Target, a PEPxxWA-CTERM sorting domain-containing protein from Sphingomonadales: MRILLMGLVALTTTAASPASAALLMFDFTGRGLGGPVAATFQLDSNPVPDMTNDPGFGIQQIFFNNVPGVFNGNAETATTIAFGKGLAAQFQILGTSAGFAQFGGDEVFSGTLDKPIFRAGTYNFTGLFSSGTLTISEVDVAAAVPEPASWLTMILGFGLVGVAVRRRVAAPAVGFAA

Starting design, a 74-residue minibinder: SSVLDEMFDVVKEHPELKPYADVVEERAKKHPEKKKELEEFAKEHLDIIKELVKDEENLSQVANILFVLENILQ

Folding the sequences together gives this model.
């Protein structure tokens, strides 16, 4: 009896993982030095970054390479999406038709560089040379997956965007693949 | 041709960063009270910045140099 009751215990702490990855939609609208910047793309809530950077000096970053999305109305793949803490720019977009853009403001991720966490919410950026708002929301995959097979296909598609090239992240701090 | 000037020239080897480097450099000229801090930062990091600019993959990391300078100049 007892066990069941509070089996409370072990069961609830091991089986129910609220830290399970969820697919998130990132929706950014703002302005950089080159004009308007609009971006939408998807990442897992508990992703594995393709690379991290912590050289000291208050610079901490996580990087996601080859991120598909819509950038200034163009469906394309960003070379890099980066998020920073401390002295690093909090949000950077590289290699799209929107050009290079970086934004300082709210920190977008929590956790560690190796195990970052994104949460749904609104993040504001107000820098000297650029500004904008990033809205993060959960993607409703349950409504789009009425059957297990469809669900697996969808998760694989979005999941691969979030975790591709995990090997580069495992490289050391000097780990230019080159 | 100070170490700070050299740092801005090196960062501009990434053409996408030139607009940001230019506005940061212009602001630095208008804030001579910050020159010592900017020169100390440049002296400390110029060698690593030169290494970073050799690879387009490092554009984001080089951009953070400009962001640090922006924060010093705010």
């Amino acid at each position: 009896m007892r066990i069941l009751l509070m089996g409370l215990v072990a069961l609830t702490t091991t089986a129910a993982s609220p830290a399970s990855a969820a697919l998130l939609m990132f929706d950014f609208t703002g302005r950089g030095l080159g004009g308007p910047v609009a971006a939408t793309f998807q990442l897992d809530s508990n992703p594995v970054p393709d690379m991290t950077n912590d050289p000291g000096f208050g610079i901490q970053q996580i990087f996601f390479n080859n991120v598909p999305g819509v950038f200034n109305g163009n469906a394309e793949t960003a070379t890099t999406i980066a998020f920073g803490k401390g002295l690093a720019a909090q949000f950077q977009i590289l290699g799209t038709s929107a050009g290079f853009a970086q934004f300082g403001g709210d920190e977008v991720f929590s956790g560690t560089l190796d195990k970052p966490i994104f949460r749904a919410g609104t993040y504001n950026f107000t820098g000297l040379f650029s500004s904008g708002t990033l809205t993060i929301s959960e993607v409703d995959v349950a409504a789009a997956v009425p059957e297990p097979a469809s669900w697996l296909t969808m998760i694989l598609g979005f999941g691969l965007v979030g975790v591709a090239v995990r090997r580069r992240v495992a490289a050391p701090a000097v780990g230019f693949a080159a | 041709s100070s170490v700070l000037d050299e740092m801005f020239d090196v960062v501009k080897e990434h053409p996408e960063l030139k607009p940001y480097a230019d506005v940061v450099e212009e602001r630095a000229k208008k804030h001579p009270e910050k020159k010592k801090e900017l020169e100390e930062f440049a002296k400390e990091h110029l060698d690593i910045i030169k290494e970073l600019v050799k690879d387009e993959e490092n554009l984001s990391q080089v951009a953070n140099i400009l962001f640090v300078l922006e924060n010093i100049l705010q």

The site combined target strands, carrying Gln61, Phe63, Gln92, Leu94 and Gln102, with loops bearing the hydrophobic Leu33, Phe100, Leu128 and Phe129. The binder met this surface mainly through helices 2 and 4. All structures and binding effects described here were computed, not measured. Each mutant was built on, and compared with, the best design so far, called the incumbent.

## Mutant 1: P19L

Binder Pro19, in helix 2, only grazed target Leu33. Its substitution by leucine was predicted to bind better and was carried forward. Leu19 packed against Leu33, although binder Tyr20 lost its packing on target Gln102. Leucine probably offered both a better hydrophobic partner and a more regular helix.

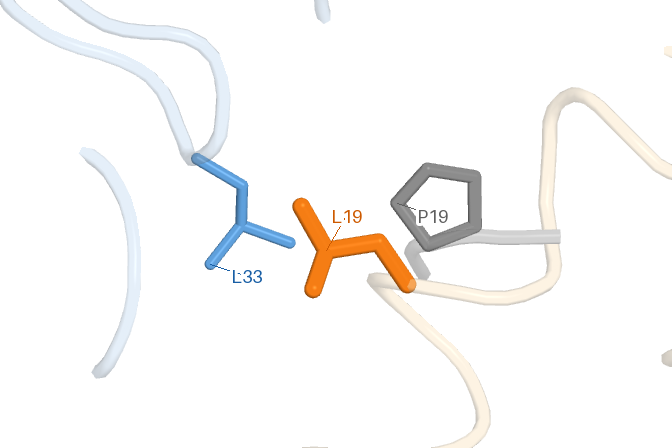
P19L beside target Leu33, with the old side chain in gray, the new one in orange and target residues in blue. Throughout, dashed lines are the polar contacts of just the one model drawn; the text goes by what most predictions agree on, which may be fewer bonds.

## Mutant 2: Q61K

The binder's Gln61, in helix 4, made only marginal contact with the target's Asn53 and Gln61. Lysine gave a predicted gain and joined the incumbent. Lys61 lay against Asn53, perhaps thanks to its longer reach, and binder Tyr20 regained its packing on Gln102.

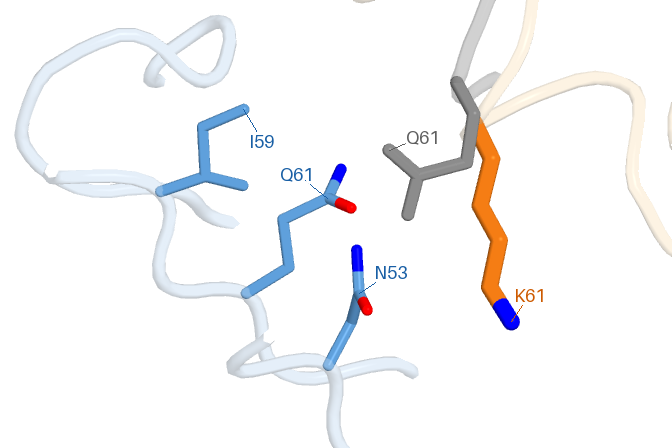
Q61K with target Asn53, Ile59 and Gln61.

## Mutant 3: R27G and A63S

Binder Arg27, in helix 2, rested on target Leu128 and Phe129. Binder Ala63, in helix 4, packed on target Phe100 and hydrogen-bonded through its backbone to Gln102. Together the substitutions were predicted to destabilize the complex greatly. Ser63 added a hydrogen bond to Gln102, but Gly27 held no steady contact, and the binder's Tyr20 and Ser60 lost target Phe129 and Leu94, respectively. Glycine may have uncovered the loop and loosened the helix, though neither substitution was tested alone.

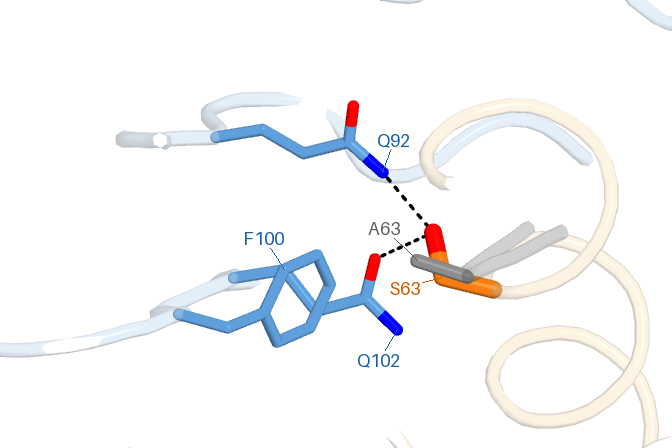
A63S with target Gln92, Phe100 and Gln102.

## Mutant 4: R27Q

Glutamine replaced the binder arginine that lay across target Leu128 and Phe129. Predicted binding was essentially unchanged, and Arg27 stayed. Gln27 kept both contacts, suggesting that packing mattered more here than positive charge.

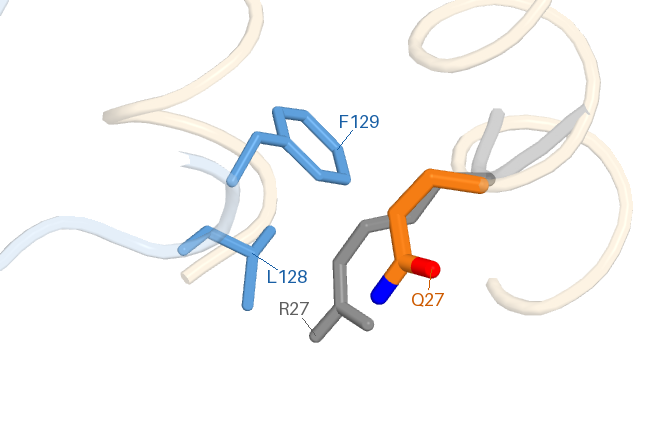
R27Q with target Leu128 and Phe129.

## Mutant 5: S60T

Binder Ser60, in helix 4, hydrogen-bonded to target Gln61 and Gln92 and packed on Phe63 and Leu94. The threonine mutant was predicted to bind far worse. Thr60 retained Leu94 and a backbone bond to Gln92, but lost Phe63 and the side-chain hydrogen bonds. A branch so close to the backbone may have fitted poorly here.

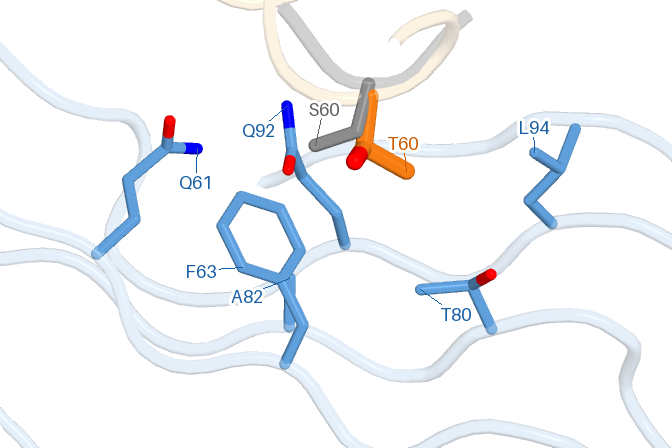
S60T with target Gln61, Phe63, Thr80, Ala82, Gln92 and Leu94.

## Mutant 6: L19F

Binder Leu19, which sat against target Leu33, became phenylalanine. A large predicted loss followed. Phe19 still packed on Leu33, so the contacts did not explain the result; the rigid ring may have been too bulky.

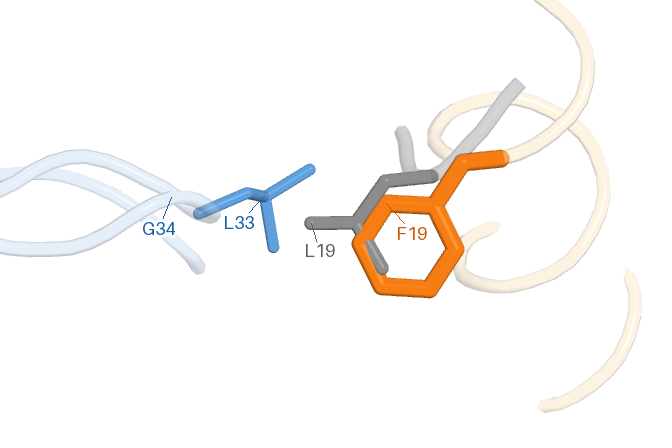
L19F with target Leu33 and Gly34.

## Mutant 7: N64A

Binder Asn64, in helix 4, hydrogen-bonded to target Gln61, Gln92 and the Ala89 backbone, and packed on Ala88. Alanine was predicted to destabilize the complex. Ala64 touched only target Ile59, while binder Ser60 lost its bond to target Gln61 and its packing on Leu94. The amide had apparently organized a polar network that a methyl group could not sustain.

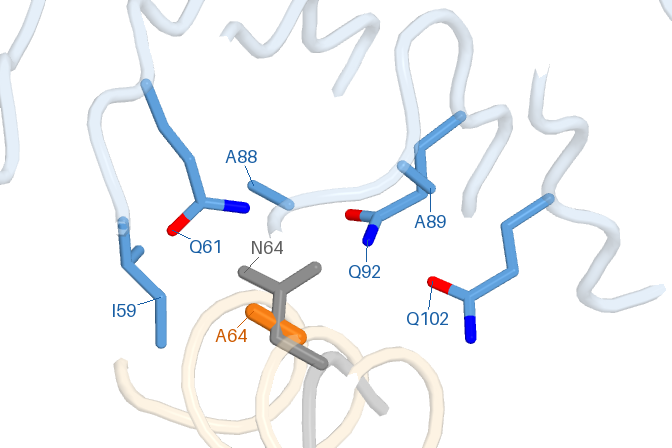
N64A with target Ile59, Gln61, Ala88, Ala89, Gln92 and Gln102.

## Mutant 8: Q74W

The binder's last residue, Gln74, just brushed target Leu128. With tryptophan there, the mutant was predicted to bind much worse. Trp74 packed on Leu128 and Phe129, but binder Arg27 lost both, and binder Val23 lost target Leu33. Despite some new contacts along helix 4, the indole seemed to crowd helix 2 away from its partners.

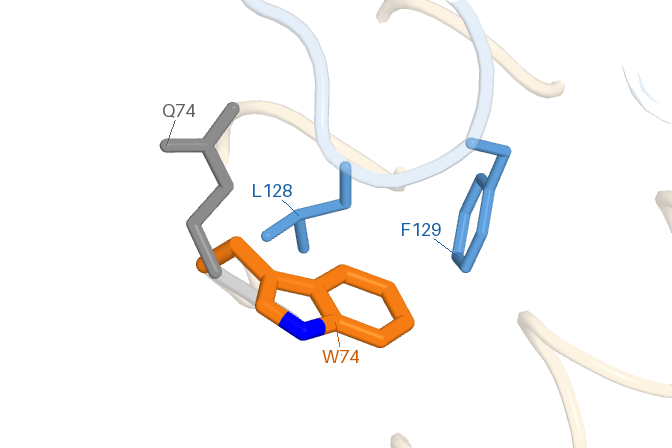
Q74W with target Leu128 and Phe129.

## Mutant 9: Y20M

Binder Tyr20, in helix 2, packed among target Leu33, Phe100, Gln102 and Phe129 and hydrogen-bonded to Gln102. Methionine brought a large predicted loss. The complex could not be modelled with confidence, leaving the new contacts unknown. A flexible chain presumably could not replace the broad ring and its hydroxyl.

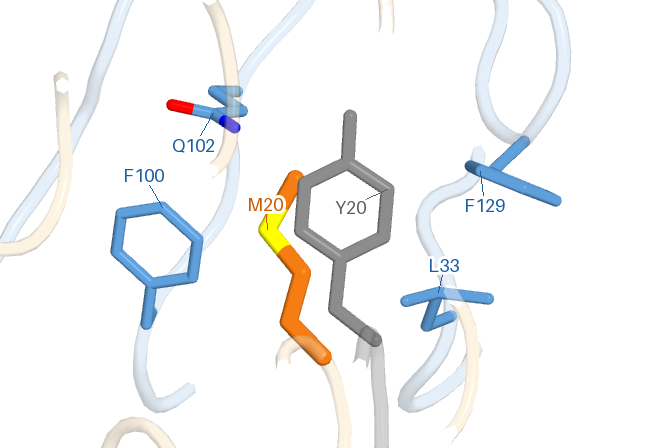
Y20M with target Leu33, Phe100, Gln102 and Phe129.

## Mutant 10: Y20I

Isoleucine took the place of the same tyrosine, between the target's hydrophobic loops and Gln102. It was predicted to destabilize the complex severely, and again no reliable binding arrangement emerged. Hydrophobicity alone appeared insufficient in this pocket.

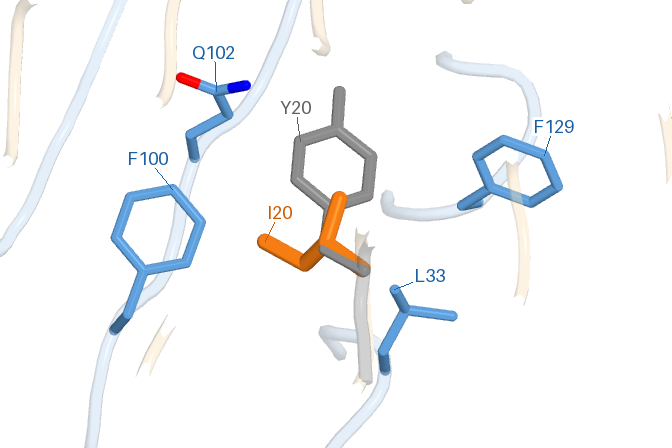
Y20I laid onto the earlier design's pose, with target Leu33, Phe100, Gln102 and Phe129.

## Mutant 11: R27K

Lysine was substituted for binder Arg27, which covered target Leu128 and Phe129. This mutant was predicted to bind worse. Lys27 kept the charge and the Phe129 contact but lost Leu128. Since glutamine had held both without penalty, a flat end group able to lie on Leu128 may have been what counted.

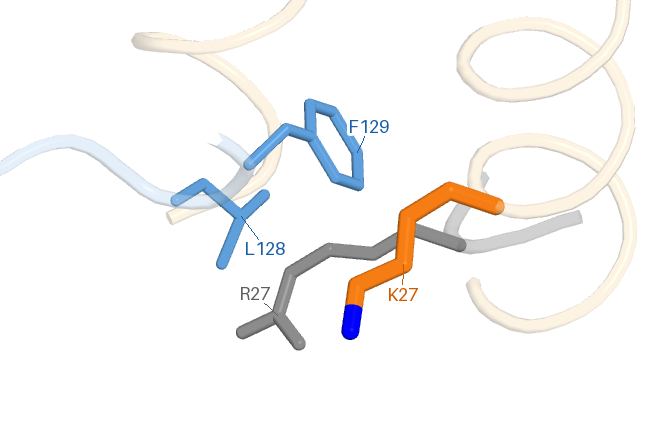
R27K with target Leu128 and Phe129.

## Mutant 12: H45R and S60L

In the incumbent, binder His45 in helix 3 had no lasting target contact, while Ser60 bonded to target Gln61 and Gln92 and touched Phe63 and Leu94. The pair of substitutions was predicted to stabilize the complex, and both were kept.

Arg45 made no steady contact either. Leu60 packed against target Phe63, Thr80, Gln92, Leu94 and Phe100 and preserved the backbone bond to Gln92. Elsewhere, binder Glu16 reached target Leu94 and Lys61 reached Met51, while Tyr20 lost Phe129 and Asn64 lost its bonds to target Gln61 and Gln92. Hydrophobic filling plausibly outweighed the lost hydrogen bonds, with leucine branching farther from the backbone than threonine. The two substitutions were not separated, however.

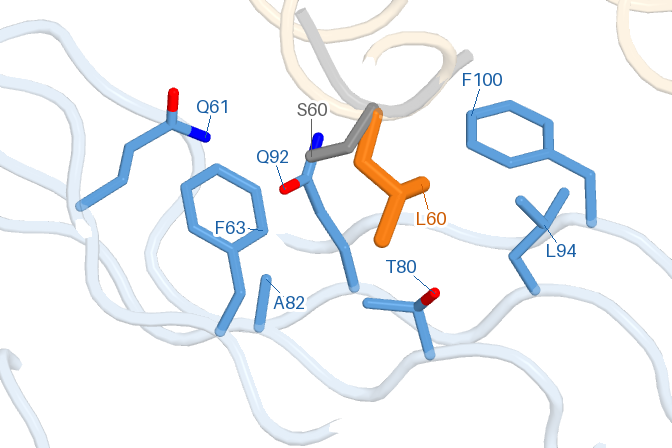
S60L with target Gln61, Phe63, Thr80, Ala82, Gln92, Leu94 and Phe100.

## Mutant 13: A63L

Binder Ala63 sat against target Phe100, its backbone bonded to Gln102. Leucine produced a large predicted loss. Leu63 kept those contacts and added packing on Gln102, and binder Glu70 gained bonds to the target backbone, although Glu16 lost Leu94. The contacts offered no clear explanation, but a larger side chain may have strained a close approach.

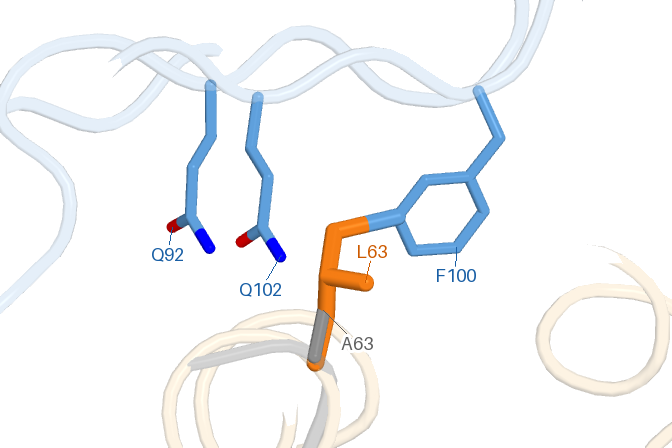
A63L with target Gln92, Phe100 and Gln102.

## Mutant 14: Y20L

Binder Tyr20, now touching target Leu33, Phe100 and Gln102, became leucine. The mutant was predicted to bind worse. Leu20 held Leu33 and Phe100 but lost both the packing and the hydrogen bond with Gln102, and binder Glu70 slipped off target Leu128. Leucine seemed to perform only the hydrophobic part of tyrosine's role.

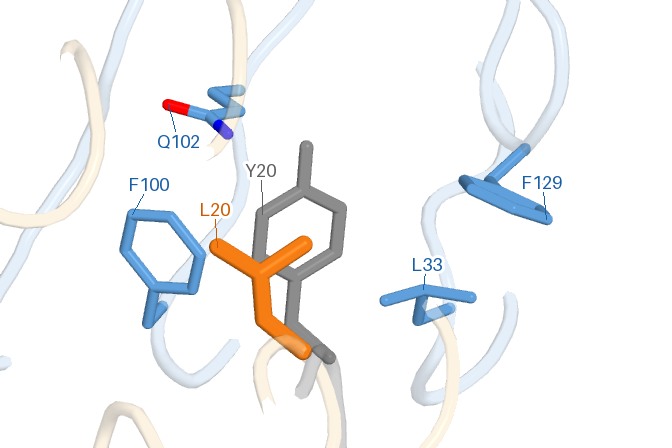
Y20L with target Leu33, Phe100, Gln102 and Phe129.

## Mutant 15: N58F and A63D

In helix 4, binder Asn58 scarcely reached target Met51, while Ala63 met Phe100 and Gln102. This combination was predicted to bind far worse and gave no trustworthy model of the complex. Burying a carboxylate beside Phe100 would be costly, but Phe58 could also have contributed.

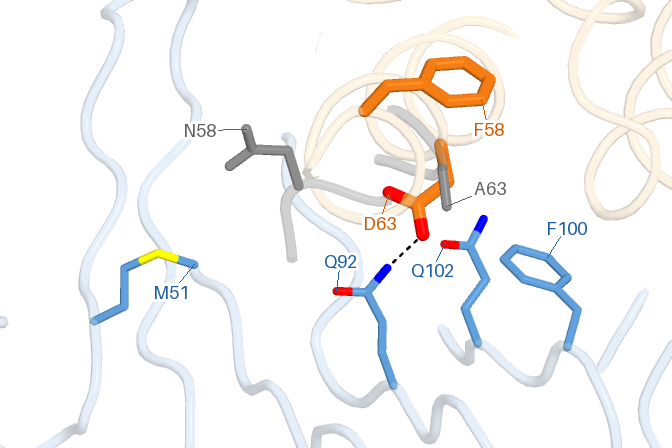
A63D and N58F with target Met51, Gln92, Phe100 and Gln102.

## Mutant 16: E16S

Binder Glu16, in helix 2, leaned on target Leu94. Serine left predicted binding about level, so the incumbent stood. Ser16 only skimmed Leu94 and Phe100, and binder Phe67 lost target Phe103. These contacts apparently contributed little.

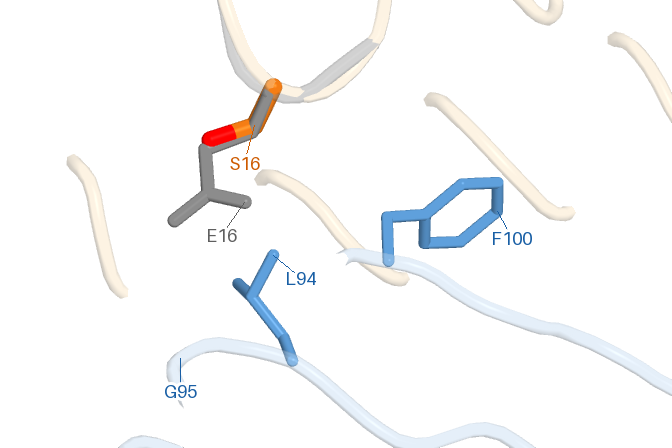
E16S with target Leu94, Gly95 and Phe100.

## Mutant 17: V23A

Binder Val23, in helix 2, packed on target Leu33 and Phe129. Alanine yielded a predicted gain and was retained. Ala23 kept both contacts, binder Tyr20 recovered Phe129, and Glu70 bonded to the Leu128 backbone. Binder Arg27 gave up Phe129, and Val68 gave up Leu87. The smaller, helix-favoring residue may have let the target loops settle closer.

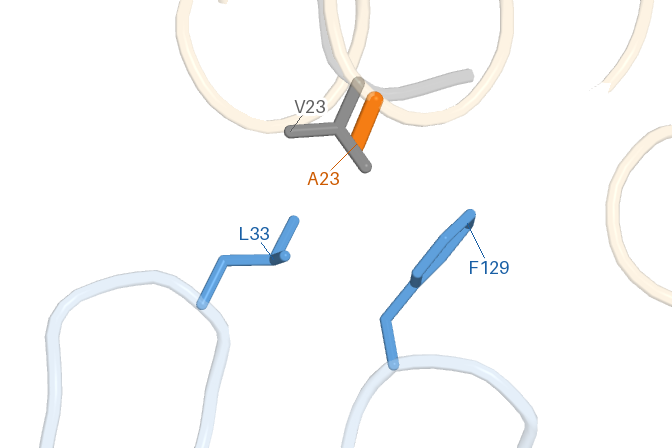
V23A with target Leu33 and Phe129.

## The final design

The best design overall carried P19L, V23A, H45R, S60L and Q61K. It was predicted to bind far better than the start, with a confidently modelled interface.

Final sequence: SSVLDEMFDVVKEHPELKLYADAVEERAKKHPEKKKELEEFAKERLDIIKELVKDEENLLKVANILFVLENILQ

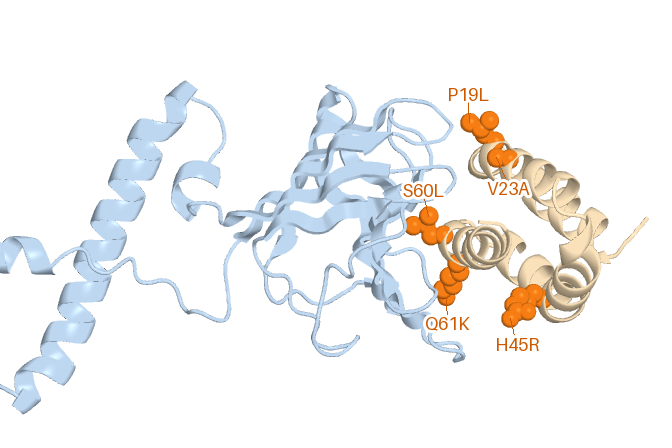
The final complex, with the target in pale blue, the binder in pale orange and side chains that differ from the start as orange spheres.

## What this target wants

On binder helix 2, the predictions favored tyrosine at position 20, filling the space among target Leu33, Phe100 and Phe129 while bonding to Gln102. Beside it, they favored leucine at 19, a small alanine at 23, and arginine or glutamine at 27 to cover Leu128. Position 16 tolerated serine.

On helix 4, they favored leucine at 60 over target Phe63 and Leu94 (tested only alongside Arg45), lysine at 61 near Asn53, alanine at 63 against Phe100, and asparagine at 64 bonded to the Ala89 backbone. Binder Phe67 and Glu70 completed the modelled interface but were never varied.

The predictions disfavored aliphatic replacements for Tyr20, lysine at 27, threonine at 60, alanine at 64, and added bulk as phenylalanine at 19, leucine at 63 or tryptophan at 74. Glycine at 27, phenylalanine at 58, and serine or aspartate at 63 appeared only in unfavorable pairs. Overall, side chains that fitted the available space and preserved their neighbors' packing tended to fare better than those that simply added contacts.